# Designing a minibinder for a DUF1492 domain-containing protein

The target is a DUF1492 domain-containing protein from Hornefia.

Target sequence: MGRAKEFLGGYLNITEHIEQMTEELEALQRETGSISMALDGMPHGTKLSDRTGQLAVRIAEMTLEIMDERTKAWEKREEIRNVILLVDDHNLCHVLRRRYIDGKMWEEIAVEMNYTYRWVISMHGRALEEVEEILKRVPTNSH

Starting binder sequence: QSAFEYFMRRLRALLRILRNSEDGGSGLSPEERLEAARKVAEVAAQVLEEQNRLFRREEWLRWW

Predicted complex (target, then binder):
């Protein structure tokens, strides 16, 4: 159970990190815009000018870092997809996709699939058991 | 090949210029630094917008 859940959770962990990086990037972009407005009526120089250069470097660096993380997320999603597709039960596949790829909460999954919350939790448990067995038989990257 | 790759190349070029200016002491004028900062912000936004567009297209591809 722990190995399957850790494996399946890898994609959303990366997308959460990307979201945090994106929020920081957006804050840097807002600061750059504010400084630009403040400078339009002033002699340039010294501290504000140095700050704009520093922000530009950081914005470019973070943008590139985000692109790298998005590549990692896509690769992890492919790994997870390939394992999910080996689960024979169609309904268990749908629960796994909704939870670990789409990031939906159990209550939302239950509504979408027209199941009770308890039934979805039961299906998830069975799905994890199948994934554990698949992982014993399929080579995966264990970085 | 794509708009995404075009903007990525522009972003990397701007980063090189800004890092060289910072390290070498051959400083951009305050006006040049401000213009570079505005350009970086613009290009970074274009990179993000283009990747978001590509991401939505990938979601149209069936996984399930």
């Amino acid at each position: 159970m722990g190995r399957a859940k850790e494996f399946l959770g890898g994609y959303l962990n990366i997308t959460e990190h990307i979201e945090q990086m994106t929020e920081e990037l957006e804050a840097l972009q807002r600061e750059t815009g504010s400084i630009s407005m403040a400078l339009d009526g002033m002699p340039h120089g010294t501290k504000l000018s140095d700050r704009t250069g520093q922000l530009a470097v950081r914005i470019a660096e973070m943008t590139l870092e985000i692109m790298d993380e998005r590549t990692k997320a896509w690769e992890k999603r492919e790994e997870i997809r390939n394992v999910i597709l080996l689960v024979d039960d169609h309904n268990l596949c749908h629960v796994l996709r909704r939870r670990y790829i789409d990031g939906k909460m159990w209550e939302e999954i239950a509504v979408e699939m027209n199941y009770t919350y308890r039934w979805v939790i039961s299906m998830h448990g069975r799905a994890l058991e199948e994934v554990e067995e698949i992982l014993k038989r399929v080579p995966t990257n264990s970085h | 090949q794509s708009a995404f790759e075009y903007f990525m190349r522009r972003l990397r070029a701007l980063l090189r210029i800004l890092r060289n200016s910072e390290d070498g002491g051959s400083g951009l004028s305050p006006e040049e630094r401000l213009e570079a900062a505005r350009k970086v912000a613009e290009v970074a936004a274009q990179v993000l917008e283009e990747q978001n567009r590509l991401f939505r297209r990938e979601e149209w591809l069936r996984w399930w």

Every structure and binding change here is a computer model's prediction, and none is a measurement.

## Step 1: V47->A/E50->A

With two alanines swapped into the binder's second helix, predicted binding is improved. V47 lies against target T63 and M67, while the smaller A47 reaches only M67. Binder L48 now meets target T63 and makes a backbone hydrogen bond with target R70, and binder Q51 bonds to the backbone of target M67.

Position 50 has no lasting contact in either form. A smaller residue at 47 may let the helix settle closer, though the two swaps cannot be separated. This design becomes the template, the one that new swaps are made on and compared with.

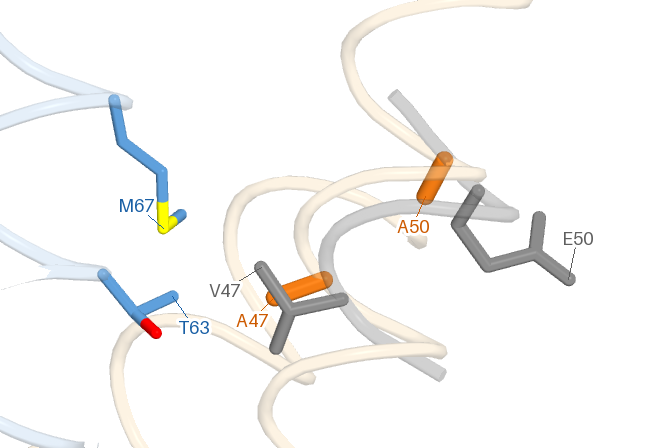
V47->A/E50->A beside target T63 and M67, with old side chains in gray, new ones in orange and target residues in blue. Throughout, dashed lines are the polar contacts of just the one model drawn; the text counts only contacts that most of the models share.

## Step 2: E59->R

Reversing the charge near the end of the second helix sharply reduces predicted binding. Binder E59 rests against target W74 and R77 and forms a salt bridge with R77. The arginine holds neither contact, and binder L48 loses its backbone bond to target R70. Repulsion between the new positive charge and target R77 is a plausible cause. The template keeps E59.

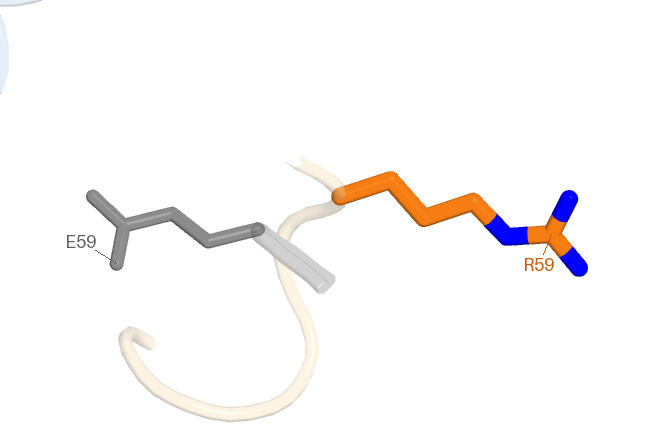
E59->R, with the old binder overlaid on the new pose and no target residue near enough to draw.

## Step 3: E22->Q/E59->A

Removing two negative charges leaves predicted binding about the same. Position 22, in the binder's first helix, only grazes target Q54 and V57 with either side chain. A59 gives up the salt bridge to target R77, while neighboring binder E58 picks up target W74.

The bridge therefore looks dispensable, which suggests that the trouble in step 2 is the added positive charge. Neither swap is kept.

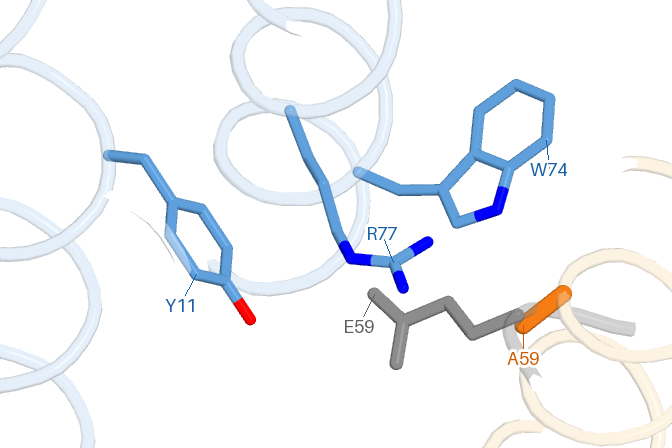
E59->A near target Y11, W74 and R77.

## Step 4: F4->W/V40->A/A47->L/W64->R

This variant scores below the template. Binder W4 and L47 still meet target M67, as their predecessors do. In the second helix, however, V40 sits against target A56, I59 and A60, and alanine only brushes A60. At the binder's tail, W64 covers target I84, L85 and R97, and arginine keeps none of these.

Losing nonpolar contact in two places could explain the decline, but no single swap can be blamed. All four are dropped.

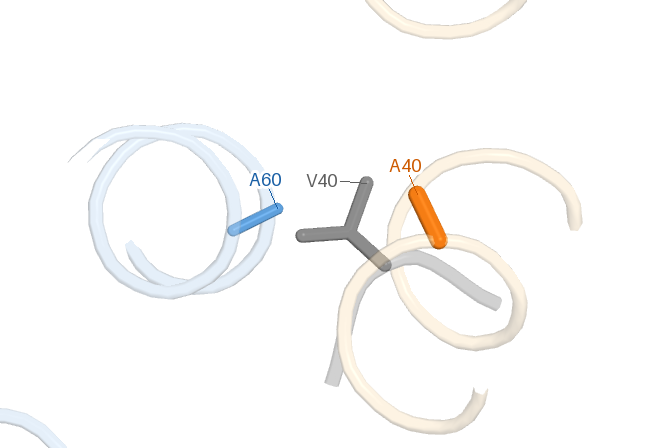
V40->A near target A60, with the old binder overlaid on the new pose.

## Step 5: L15->P/L18->R/R38->N/V40->N

Predicted binding is far weaker with this set, and the model cannot place the binder reliably. In the template, binder L15, L18 and V40 share a largely nonpolar stretch from target A56 to A60, and binder R38 forms a salt bridge with target D40.

Proline tends to break a helix, arginine and asparagine are poor matches for a greasy surface, and N38 has no charge for the bridge. Any of these could contribute. The template stands.

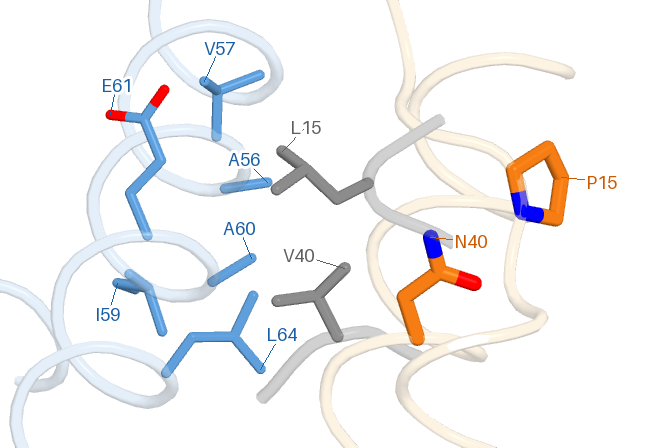
V40->N and L15->P overlaid on the earlier design's pose, with target A56, V57, I59, A60, E61 and L64.

## Step 6: A37->Y

A much larger side chain in the second helix leaves predicted binding essentially unchanged. Binder A37 skims target T52 and A56, whereas tyrosine lies against target G53 and V57.

The binder shifts as well. Its R12 gains a salt bridge to target D68, but its L11 leaves target A60 and T63 and its R19 leaves target E61. The gains and losses seem to cancel, and A37 stays.

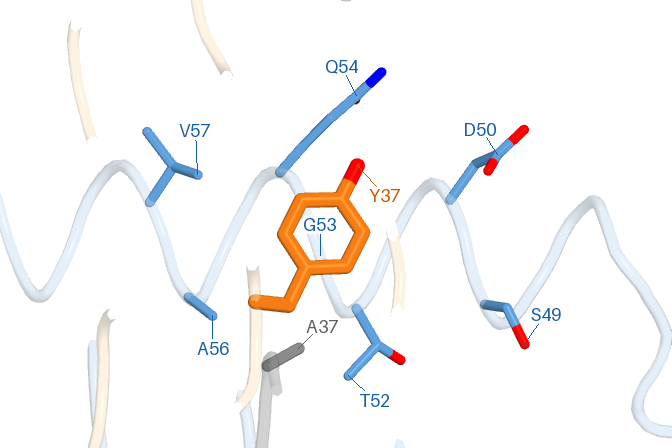
A37->Y among target S49, D50, T52, G53, Q54, A56 and V57.

## Step 7: R19->I/E22->Q/R62->N/W63->Y

Together these swaps are expected to hurt badly, and no dependable bound structure emerges. In the template, binder R19 forms a salt bridge with target E61, which isoleucine cannot do. In the tail, R62 sits near the like-charged target R81, and W63 contacts target R81, R97 and I101.

The loss of that bridge is one candidate and the altered tail is another. E22->Q is a less likely cause, given step 3. Nothing carries forward.

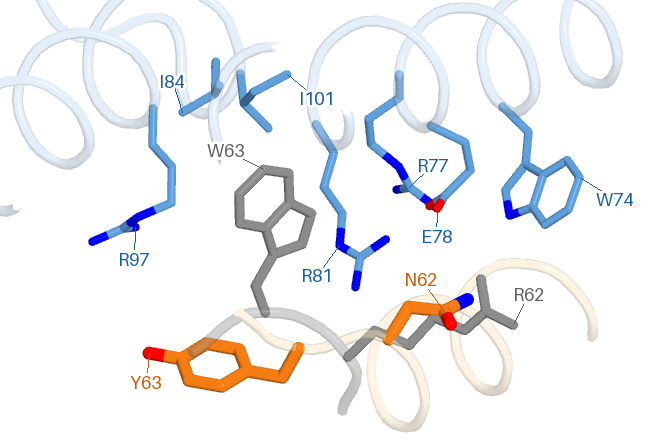
W63->Y and R62->N with target W74, R77, E78, R81, I84, R97 and I101.

## Step 8: E59->K

With lysine at binder position 59, predicted affinity decreases steeply. The glutamate's salt bridge and its contact with target W74 give way to a glancing touch on target R77. Binder L48 again loses its backbone bond to target R70.

Both positive residues tried here score far lower, while the alanine variant holds level. Repulsion from target R77 fits all three results, and E59 remains.

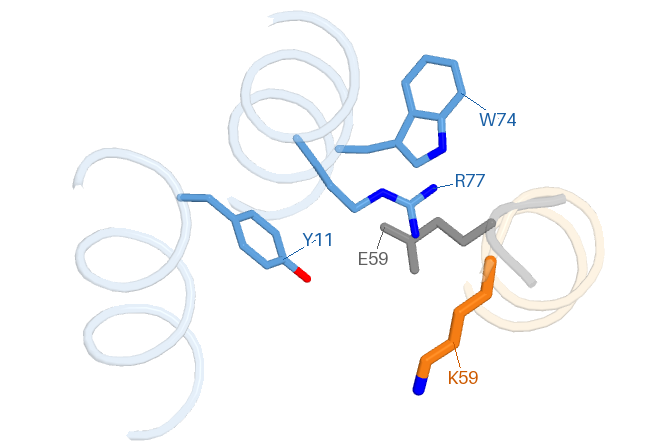
E59->K near target Y11, W74 and R77.

## Step 9: L15->F/R62->Q

This pair scores far below the template. Binder L15 fits against target V57, A60 and E61, while phenylalanine trades V57 for L64. Nearby, binder L11 loses target A60 and T63, and binder R19 loses target E61. In the tail, Q62 removes a positive charge beside target R81 and makes little contact.

The ring may be too bulky for its place, but step 6 loses the same neighboring contacts at no cost, so the contacts don't fully explain the drop. Both swaps are discarded.

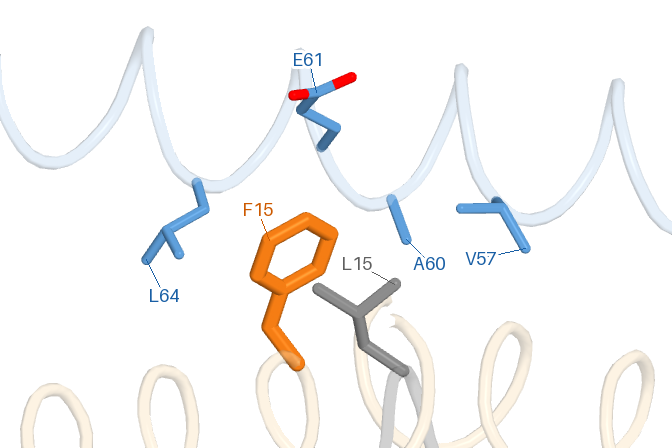
L15->F against target V57, A60, E61 and L64.

## Step 10: V40->L

One extra carbon at binder position 40 makes predicted binding much weaker. Leucine keeps target A56 and A60 but loses I59, and binder L11 comes away from target T63.

Both side chains are nonpolar, so shape is the likely issue. Valine branches close to the backbone and seems to fill this spot without crowding it. The lower-scoring variants with alanine and asparagine fit that reading, though they carry other swaps. V40 stays.

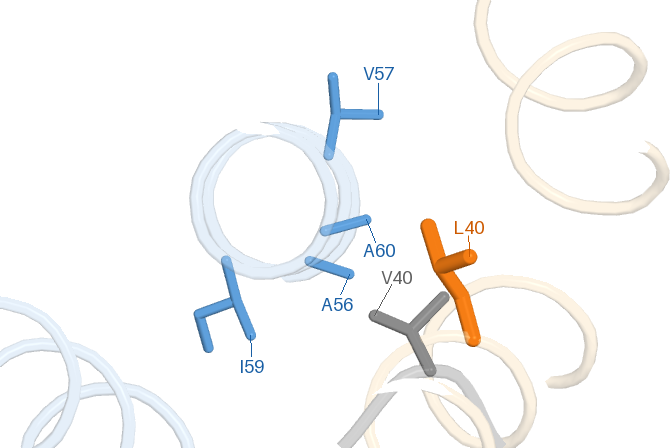
V40->L beside target A56, V57, I59 and A60.

## Step 11: A41->I

Isoleucine one position along the second helix increases predicted affinity. Binder A41 makes no lasting contact, but I41 reaches target T32, whose methyl group suits a nonpolar partner. Binder L18 also meets target V57, and binder L34 meets target H44 and S49.

The added bulk appears to fill unused space and widen the interface. This design becomes the template.

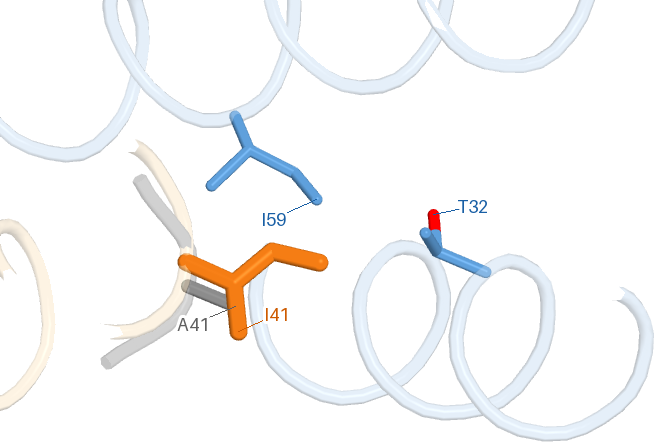
A41->I with target T32 and I59.

## Step 12: R12->I/A47->R

Predicted binding is greatly reduced by these two swaps, and the model finds no convincing placement. In the template, R12 in the binder's first helix leans on target L64, and A47 sits against target M67.

Isoleucine could plausibly suit a leucine partner, so the long, charged arginine beside M67 is the stronger suspect. That would agree with a preference for a small residue at 47, though neither swap is tested alone. The template keeps R12 and A47.

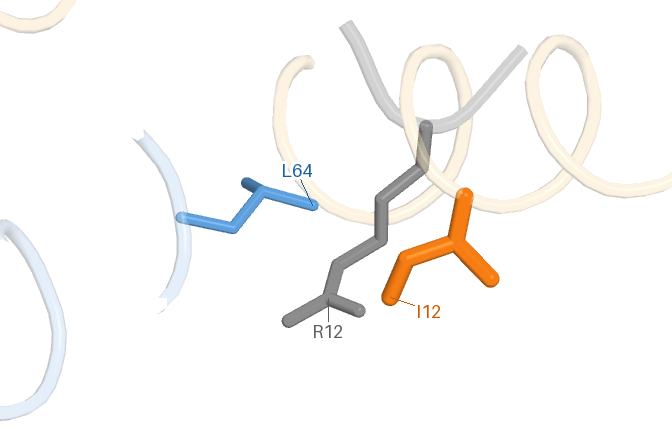
R12->I next to target L64.

## Step 13: A37->R

Arginine at binder position 37 scores far below the alanine, leaving the binding arrangement uncertain. In the template, A37 rests against target T52.

Tyrosine is tolerated here in step 6, on the previous template, so size alone is an unlikely explanation. The cost may come from pushing a charge against the uncharged surface around target T52 and A56. A37 is retained.

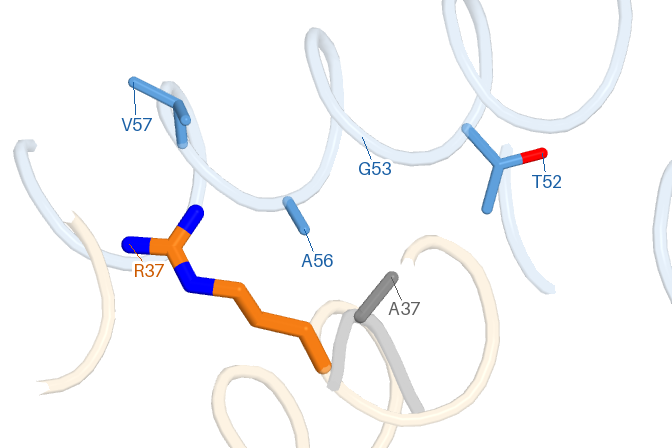
A37->R overlaid on the earlier design's pose, with target T52, G53, A56 and V57.

## Step 14: S29->T

This conservative swap leaves predicted binding unchanged. Position 29 lies in the loop between the binder's helices, and neither serine nor threonine engages the target, so the extra methyl group presumably has little to affect. The template keeps S29.

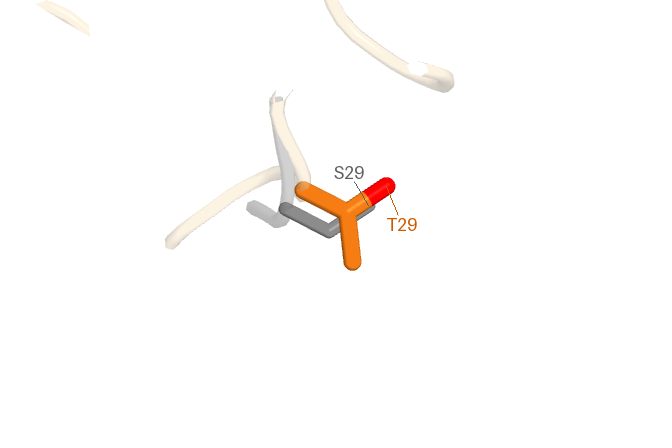
S29->T, with no target residue near enough to draw.

## Step 15: L18->M/E58->M

With two methionines, the design scores about level with the template. In the binder's first helix, L18 contacts target V57, and methionine moves that contact to G53. In the second, M58 lies against target W74, just as E58 does.

Each position still has a partner, and 58 may need only a chain long enough to reach the ring. Neither swap is adopted.

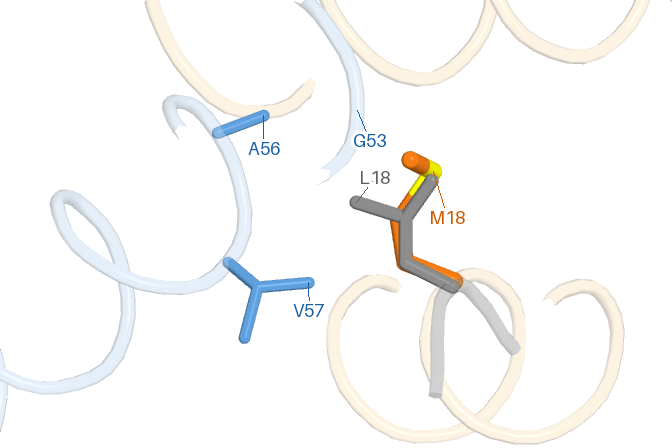
L18->M near target G53, A56 and V57.

## Step 16: R10->E

Flipping this charge in the binder's first helix makes no real difference to predicted binding. Neither residue has a lasting contact with the target. Compared with position 59, this suggests that charge matters mainly where it faces a partner. R10 stays.

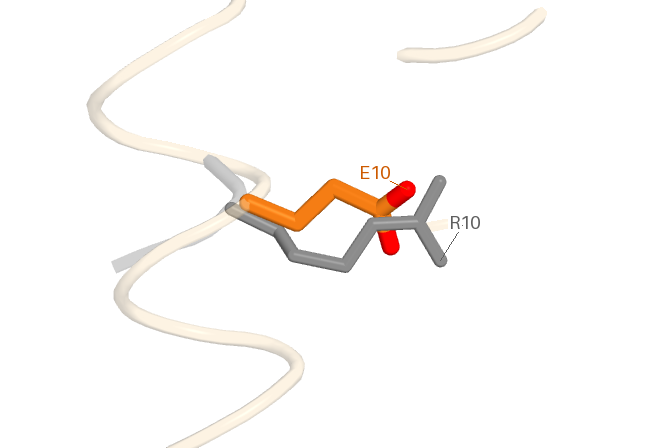
R10->E, with no target residue within drawing range.

## Step 17: M8->A/K39->R/W60->R/W63->Y

These four swaps together are expected to help. Binder A8 keeps only a trace of the methionine's contact with target M67, and positions 39 and 60 stay clear of the target. In the tail, W63 lies against target R81 and R97, whereas Y63 makes a backbone hydrogen bond with R81. Binder W64 gains target I101, while binder A47 loses target M67.

A better-seated tail is a reasonable explanation, but no swap earns the credit alone. W63->Y also appears in step 7, so it is evidently compatible with very different outcomes. This design becomes the template.

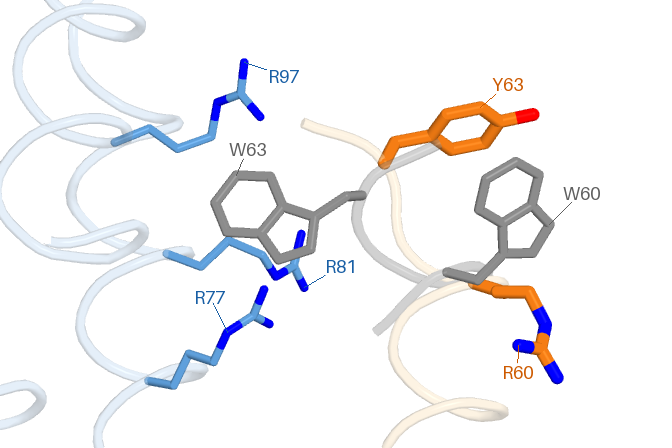
W63->Y and W60->R with target R77, R81 and R97.

## Step 18: E22->L/Q51->R

Predicted affinity decreases sharply with this pair. Binder L22 makes fuller contact than the glutamate, meeting target D50, G53 and Q54. In the second helix, though, Q51 hydrogen-bonds to target T71 and the backbone of target M67, and arginine keeps only a contact with target R70. Binder L48 also loses its backbone bond to R70.

The lost hydrogen bonds and a positive charge beside R70 are likely causes, although L22 may contribute. Neither swap is kept.

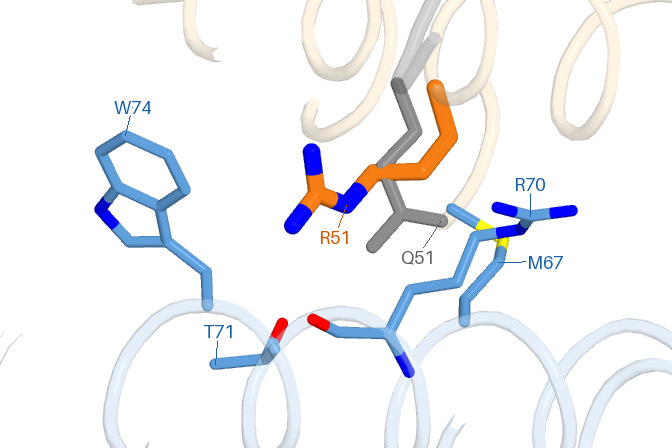
Q51->R among target M67, R70, T71 and W74.

## The resulting design

The best design is the template from step 17, carrying M8->A/K39->R/A41->I/V47->A/E50->A/W60->R/W63->Y. Its predicted binding is far stronger than the starting binder's, and the model is confident in the interface.

Final sequence: QSAFEYFARRLRALLRILRNSEDGGSGLSPEERLEAARRVIEVAAQALEAQNRLFRREERLRYW

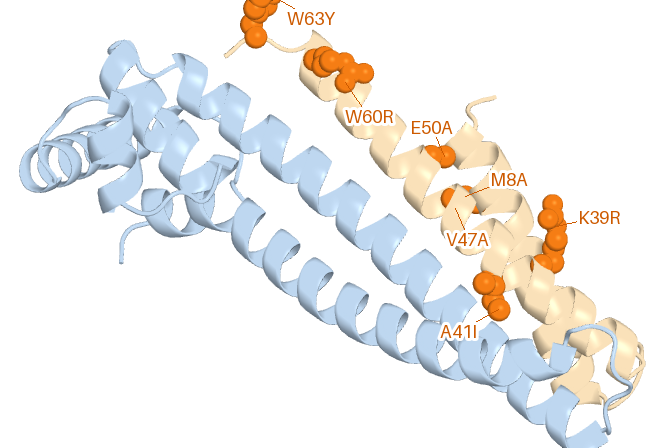
The whole final complex, with the target in pale blue, the binder in pale orange and side chains that differ from the start as orange spheres.

## What this target wants

The predictions favor closely fitted nonpolar side chains along the target helix from T52 to M67. Binder F4, L11, L15, L18, V40, A44 and L48 supply them, and I41 extends the interface to target T32. Valine is preferred at 40, where even leucine is costly. The best designs keep leucine at 15 and alanine at 37 and 47.

Around that core, the modelled interface uses binder Q51 to hydrogen-bond with target M67 and T71, and binder R19 to pair with target E61. Binder F55 and E58 cover target W74, and position 59 is best left acidic or small and neutral. In the tail, Y63 bonds to target R81, and the large ring of W64 lies against target I84, R97 and I101.

The clearest things to avoid are positive charges at binder positions 37 and 59. Combined swaps also argue against arginine at 47, 51 or 64, and against proline or polar residues in the nonpolar core. Binder positions 10 and 29 make no lasting contact with the target and are predicted to tolerate the changes tried.